Client: The target is a YdhG-like domain-containing protein from Arcanobacterium: MRIGPACSFGKPITVQQFLRRLPHTIASDATELAHIFREVTGHEPIMWGPAIVGYGETKPGVKPDCLCDGLEVGFAVRPNRIFLYLRRYTSYYEEFATRLGNVHCGRTCISFASLADVDRAVLRELLAFAWHE

The starting nanobody is: EVQLVESGGGVVQPGGSLRLSCAASGFTSTIHIMYWYRQAAGIERELIARIVNPSYIDYVDSVKGRFTISRDNSENTMYLQMNSLRAEDTGLYYCAKLYYNPATPKAEKIWGQGTLVTVSS

Predicted structure:
């Protein structure tokens, strides 16, 4: 099941407030990732639920395979991992995933422990594909 | 400069076959996501087939079992094999390919000029 109503909960804090609350090391990665997403999407992020930094909104009748209803793309920050939430199951992005670096590909999300493990150029290409396709 | 050139359109009787080709040049990305669209008179262009990678090929229901998308080994030429053609398959057939510009960094579909398929009863 996609992340449904939980992702559409009120947004009690800004993305900047959320990032400031994170431990220093993961906050640095999340801040850089938020900038990369903003650069690719041209949208300012908003919080979707307690831990998802999200970009854009899905038009009526279009639903992401693994994200909240209404959210186009984003990432979740967990204590030791960052999860990329893109529009399709991970097998759709297979060719990017093999070049992305030291990442884990679950069924629905690509995740990694540190942005240092990720090829930034491949990441930008993946996000551009996921956003504009 | 990126370019797509379609070929293989023509006039065919119902039940006949055609093979369309789409030759791509000037693309620098290793990602080869390609599409076939068609446009009947007075209707918006519709996606009919897409090849993302060997594991993901999609077709619209109206062409499933009749049309087959494929790509050559270099991934620079895509094909659409159209069998059991019907009058409603008449239209202008476009290929499209995703182009990624690392400087922006944006992706966009690049379109060919189209090739006309006429199925006359």
């Amino acid at each position: 099941m996609r992340i449904g109503p939980a992702c559409s909960f009120g947004k009690p804090i800004t993305v900047q407030q959320f990032l400031r609350r994170l431990p220093h090391t993961i906050a640095s990665d999340a801040t850089e990732l938020a900038h990369i997403f903003r650069e690719v999407t041209g949208h300012e992020p908003i919080m979707w639920g307690p831990a998802i930094v999200g970009y854009g909104e899905t038009k009526p009748g279009v639903k992401p395979d693994c994200l909240c209803d209404g959210l186009e793309v984003g990432f979740a920050v967990r204590p030791n991992r960052i999860f990329l939430y893109l529009r399709r199951y991970t097998s759709y992005y297979e060719e990017f995933a093999t070049r992305l670096g030291n990442v884990h590909c679950g069924r629905t999300c690509i995740s990694f422990a540190s942005l240092a493990d990720v090829d930034r150029a491949v990441l930008r290409e993946l996000l551009a594909f996921a956003w504009h396709e | 400069e990126v370019q797509l050139v379609e070929s293989g359109g023509g006039v065919v009787q119902p039940g006949g076959s055609l093979r369309l080709s789409c030759a791509a040049s000037g693309f620098t990305s290793t990602i080869h996501i390609m599409y076939w669209y068609r446009q009947a008179a007075g209707i918006e262009r519709e996606l009919i087939a897409r090849i993302v990678n060997p594991s993901y090929i999609d077709y619209v229901d109206s062409v499933k079992g009749r049309f087959t998308i494929s790509r050559d080994n270099s991934e620079n030429t895509m094909y659409l094999q159209m069998n059991s053609l019907r009058a409603e398959d008449t239209g202008l057939y476009y290929c499209a390919k995703l182009y990624y510009n690392p400087a922006t960094p944006k992706a966009e579909k690049i379109w060919g000029q189209g090739t006309l398929v006429t199925v006359s009863s």

How does it sit?

Consultant: The structures and outcomes here are unverified predictions from a model, not measurements. Numbering is sequential along each chain, with no antibody scheme.

The nanobody covers a mostly helical surface. In CDR1, S29 hydrogen-bonds to target E125, while I31 and I33 meet target F96 and F129, respectively. CDR2 lies against target S91, Y92 and E95, and CDR3 spans target E39, R124, E125, A128, F129 and H132. Binder R50 forms a salt bridge with target E133.

Client: Binder Y35 hydrogen-bonds to target E133, and Y100 in CDR3 rests against target R124, E125 and A128. Is Y35F/Y100D better, worse or a tie?

Consultant: Far worse, with no reliable pose predicted. F35 lacks the bonding hydroxyl, and D100 swaps a ring for a negative charge near target E125. Either could be responsible.

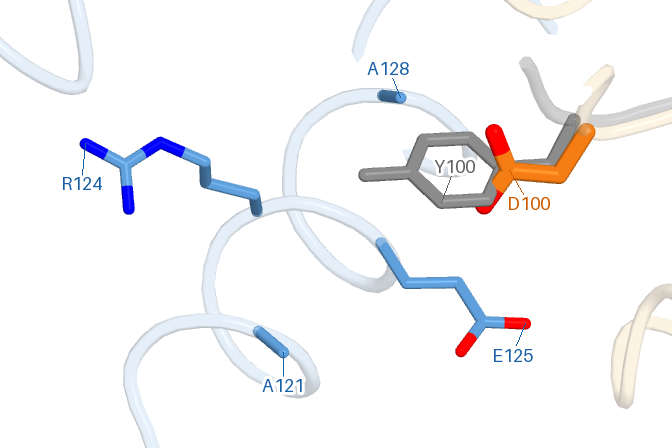
Y100D is overlaid on the earlier pose, with the old side chain gray, the new one orange, and target A121, R124, E125 and A128 blue. In every panel, a dashed line is a polar contact in that particular model; a bond that most other predictions lack is treated as absent in the text.

Client: In CDR3, L98 touches target F129 and K106 touches target H132. What does L98I/K106A do to the strength of the complex?

Consultant: It is predicted to weaken it greatly, leaving the placement uncertain. Isoleucine branches closer to the backbone and alanine has less reach, so either might spoil the packing.

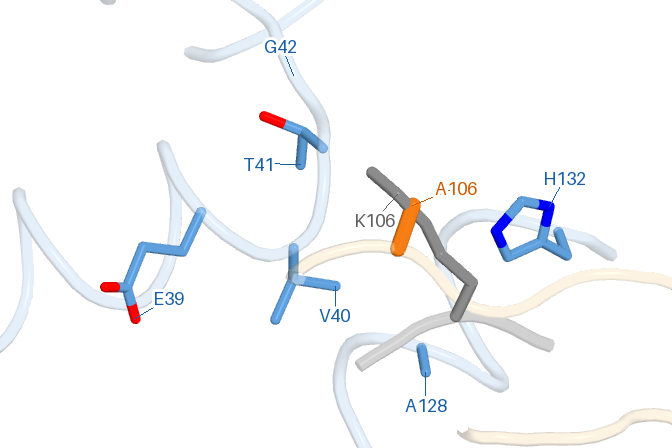
K106A is shown with target E39, V40, A128 and H132.

Client: Y56 in CDR2 lies against target S91 and Y92, hydrogen-bonding to S91. Would the Y56S variant lose grip?

Consultant: Yes, its predicted grip loosens sharply, and no dependable pose emerges. Serine is probably too short to supply the ring's contacts in this arrangement.

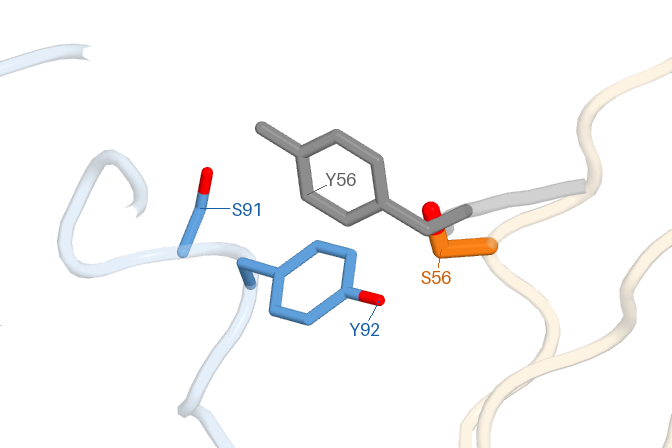
Y56S is overlaid on the earlier pose beside target S91 and Y92.

Client: What does Y100F alone do to binding, at that contact with target R124, E125 and A128?

Consultant: It weakens predicted binding, and the pose becomes uncertain. Only the hydroxyl goes, and it has no modelled hydrogen bond to the target, so the contacts don't explain this. The start remains the running best.

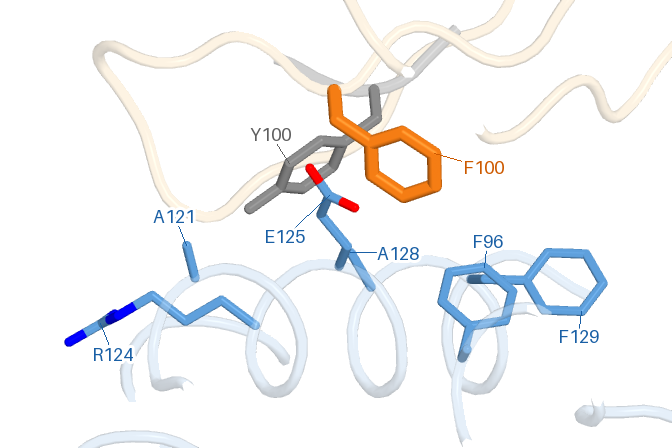
Y100F is shown with target R124, E125, A128 and F129.

Client: P54 in CDR2 grazes target E95, and A107 in CDR3 meets target A128 and H132. How would you tag P54S/A107V?

Consultant: Better, by prediction, and it becomes the running best. V107 keeps both contacts and adds target F129, while S54 has no steady partner. The pose shifts: binder T30 engages target E95, F96 and E125, while binder S29, I31 and I33 lose their starting contacts. Valine may fill space better, but the two mutations' effects can't be separated.

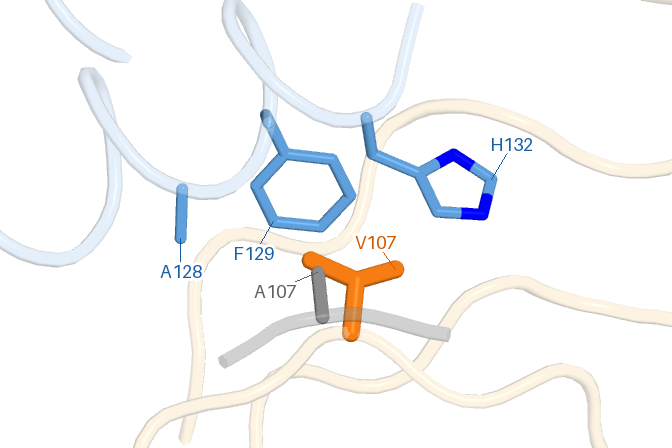
A107V is shown with target A128, F129 and H132.

Client: Binder Y100 now touches target E125, A128 and F129. What does Y100F do to the strength of this complex?

Consultant: Nothing notable is predicted, so the running best keeps tyrosine. F100 meets target R124, E125 and A128, while in CDR1, S29 and I31 gain contacts and H32 loses some. The hydroxyl's value apparently depends on the surrounding design.

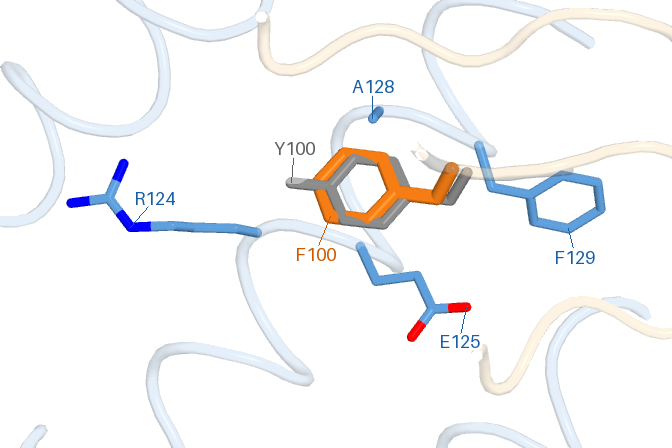
Y100F appears beside target R124, E125, A128 and F129.

Client: Binder L98 now sits against target F129 and H132. Would L98N loosen the grip?

Consultant: Yes, severely in the model, which finds no convincing pose. A shorter, polar amide probably suits these rings poorly.

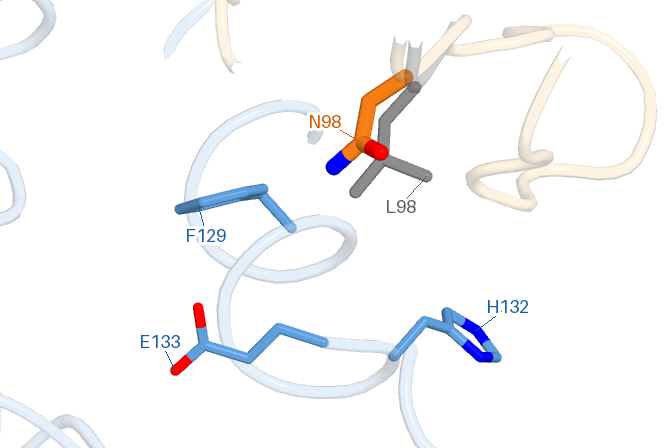
L98N is shown with target F129, H132 and E133.

Client: H32 in CDR1 nestles among target Y92, Y93, F96 and F129. What does H32N do to binding?

Consultant: It greatly weakens predicted binding, with no settled placement. Asparagine may be unable to replace the histidine ring, either against this aromatic cluster or in shaping the loop.

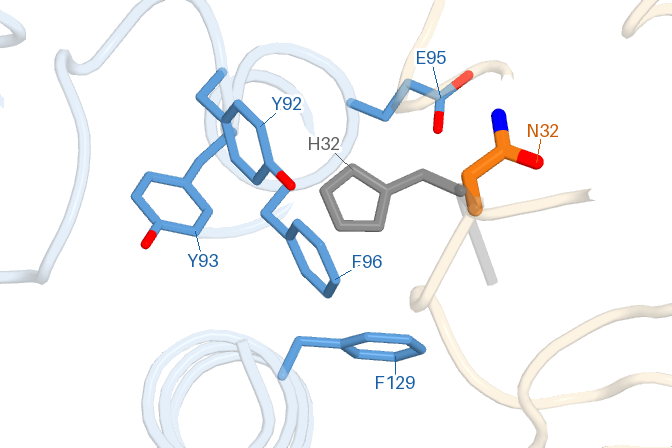
H32N is overlaid on the earlier pose near target Y92, Y93, F96 and F129.

Client: Back at binder Y56, which contacts target S91 and Y92, is Y56P better, worse or a tie?

Consultant: A predicted tie, so the running best stands. P56 makes no lasting contact, and the nanobody adopts a different pose. That rearrangement may compensate for the missing ring, so the tie doesn't make tyrosine dispensable in the earlier pose.

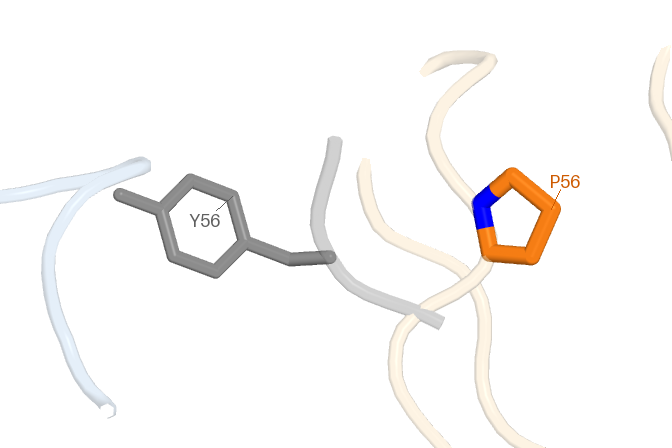
Y56P is shown with the old binder laid onto the new pose and no target residue close enough to draw.

Client: Binder S29 brushes target E125, and V52 in CDR2 leans on target Y92. What does S29K/V52R do to the complex's strength?

Consultant: The computed complex is much weaker, with no clear pose. Both mutations introduce long, charged side chains. Arginine may crowd target Y92, but the lysine could also be at fault.

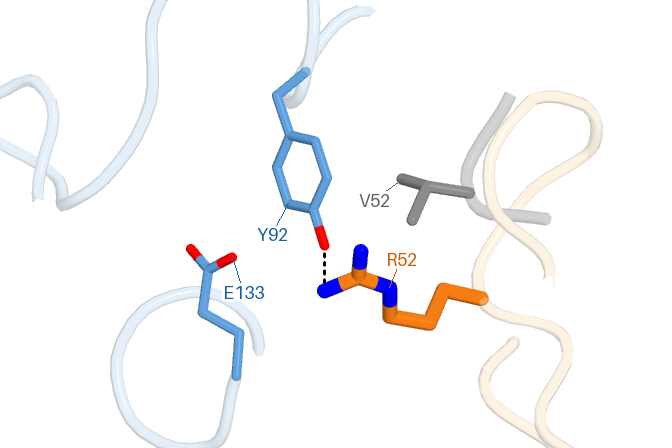
V52R is shown with target Y92 and E133.

Client: Would the nanobody lose grip with L98Q, replacing the leucine against target F129 and H132?

Consultant: Yes, a large loss is expected, and the pose is unresolved. Glutamine is longer than asparagine yet also fares badly, suggesting that polarity is the trouble.

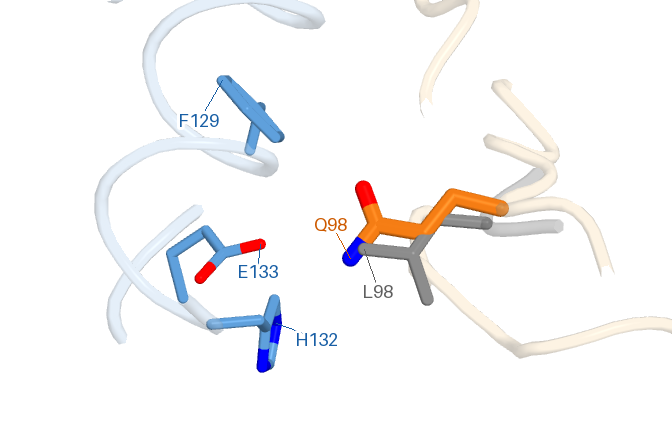
L98Q is shown with target F129, H132 and E133.

Client: T30 in CDR1 touches target E95 and F96 and hydrogen-bonds to target R99 and E125. What does T30R/L98Q, which also replaces that leucine, do to binding?

Consultant: Predicted binding falls steeply, without a trustworthy pose. L98Q alone already does that, so all we learn about T30R is that it offers no rescue.

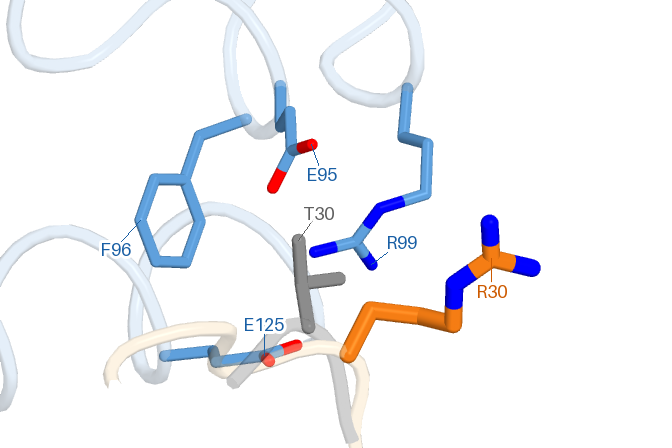
T30R is shown with target E95, F96, R99 and E125.

Client: P105 in CDR3 has no steady target contact in the running best. Which tag does P105L get?

Consultant: Better in the model, and it joins the running best. L105 reaches target E39, V40 and R124, probably settling against the valine and the hydrocarbon stems of the charged residues. Binder S29 and the I31 backbone also hydrogen-bond to target E125, and I31 regains target F96, while binder H32 leaves target Y92, F96 and F129.

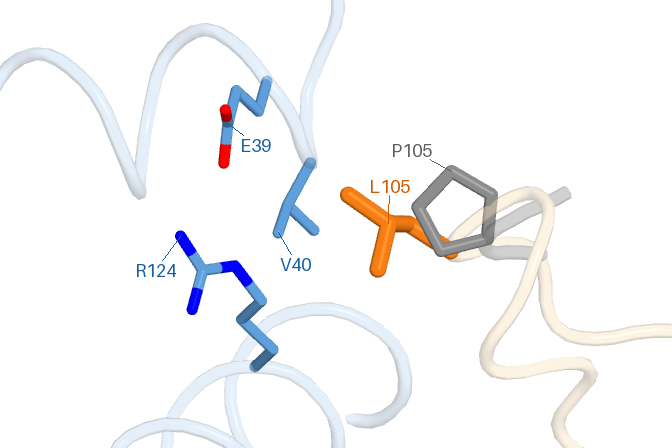
P105L is shown with target E39, V40 and R124.

Client: Besides that backbone bond, binder I31 now presses against target F96, E125 and F129. What does I31G do to the strength of the complex?

Consultant: It is predicted to weaken it drastically, leaving no reliable placement. Glycine removes the hydrophobic side chain and may also make the loop too flexible.

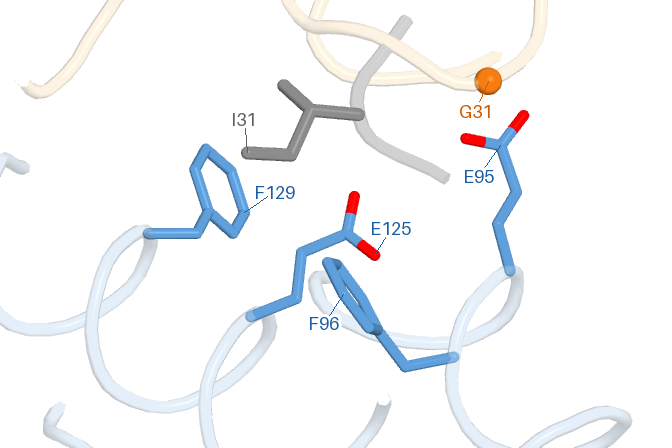
I31G is overlaid on the earlier pose near target E95, F96, E125 and F129.

Client: Binder S54 only skims target E94. Would the S54K variant lose grip?

Consultant: Yes, its modelled grip loosens greatly. K54 finds no stable partner despite the nearby glutamate, and binder Y35 and R50 lose their hydrogen bond and salt bridge to target E133. The harm may be indirect, as the local contacts don't explain it.

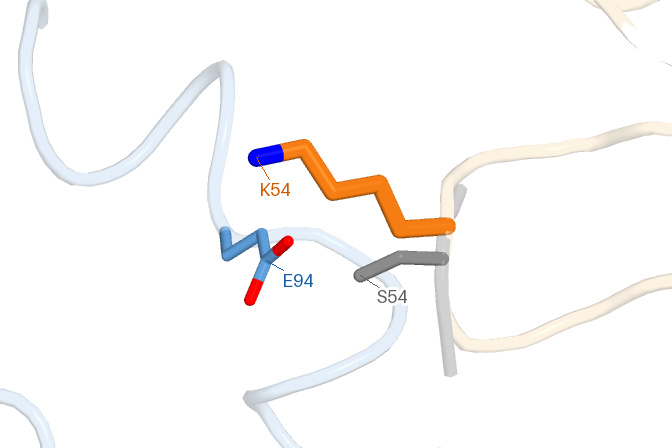
S54K is shown with target E94.

Client: What does I31M do to binding, replacing the isoleucine against target F96, E125 and F129?

Consultant: It strengthens predicted binding and is carried forward. M31 keeps target F96 and F129 and extends to Y92 and Y93. Its flexible, unbranched side chain probably fits these rings better. Binder S29 trades its bond to target E125 for contact with F129, binder Y100 also meets that ring, and binder R50 hydrogen-bonds to target Y92.

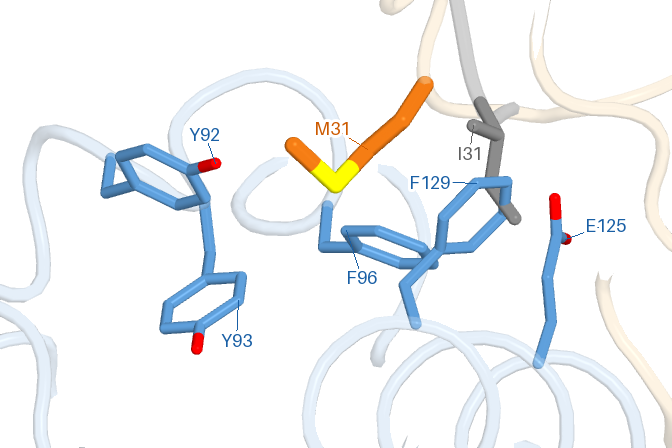
I31M is shown with target Y92, Y93, F96, E125 and F129.

Client: Which variant is best overall?

Consultant: I31M/P54S/P105L/A107V, which is predicted to be far better than the start and has a confidently modelled interface: EVQLVESGGGVVQPGGSLRLSCAASGFTSTMHIMYWYRQAAGIERELIARIVNSSYIDYVDSVKGRFTISRDNSENTMYLQMNSLRAEDTGLYYCAKLYYNPATLKVEKIWGQGTLVTVSS

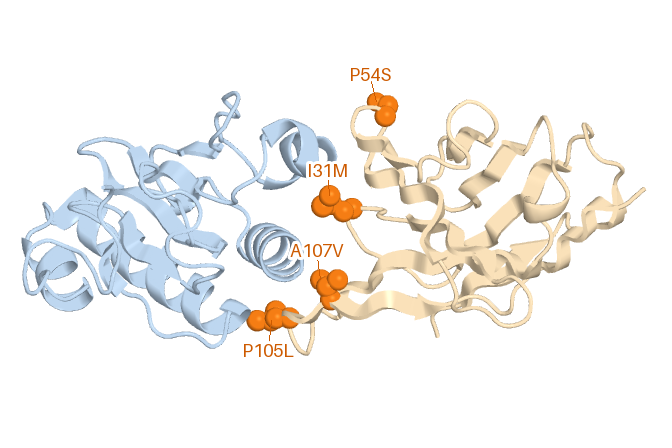
The final complex shows the target in pale blue and the binder in pale orange, with side chains that differ from the start as orange spheres.

Client: What does this target want from a binder?

Consultant: The predictions favor hydrophobic side chains fitted to its aromatic surface. That means methionine at binder position 31 against target Y92, Y93, F96 and F129, and leucine at 98 against target F129 and H132. Leucine at 105 extends the interface to target E39, V40 and R124. A ring at binder position 100 and valine at 107 cover target A128, though the valine's benefit is seen only alongside P54S.

Around that core, binder T30 hydrogen-bonds to target R99 and E125, and binder V52, N53 and Y56 hold the patch at target S91 and Y92. Framework R71 forms a salt bridge with target E95.

The predictions disfavor amides at binder position 98, glycine at 31, asparagine at 32, serine at 56 and lysine at 54. Charges at 29, 30, 52 and 100 are suspect, but appear only in paired mutations. A nearby glutamate on this target is not reason enough to add a positive charge.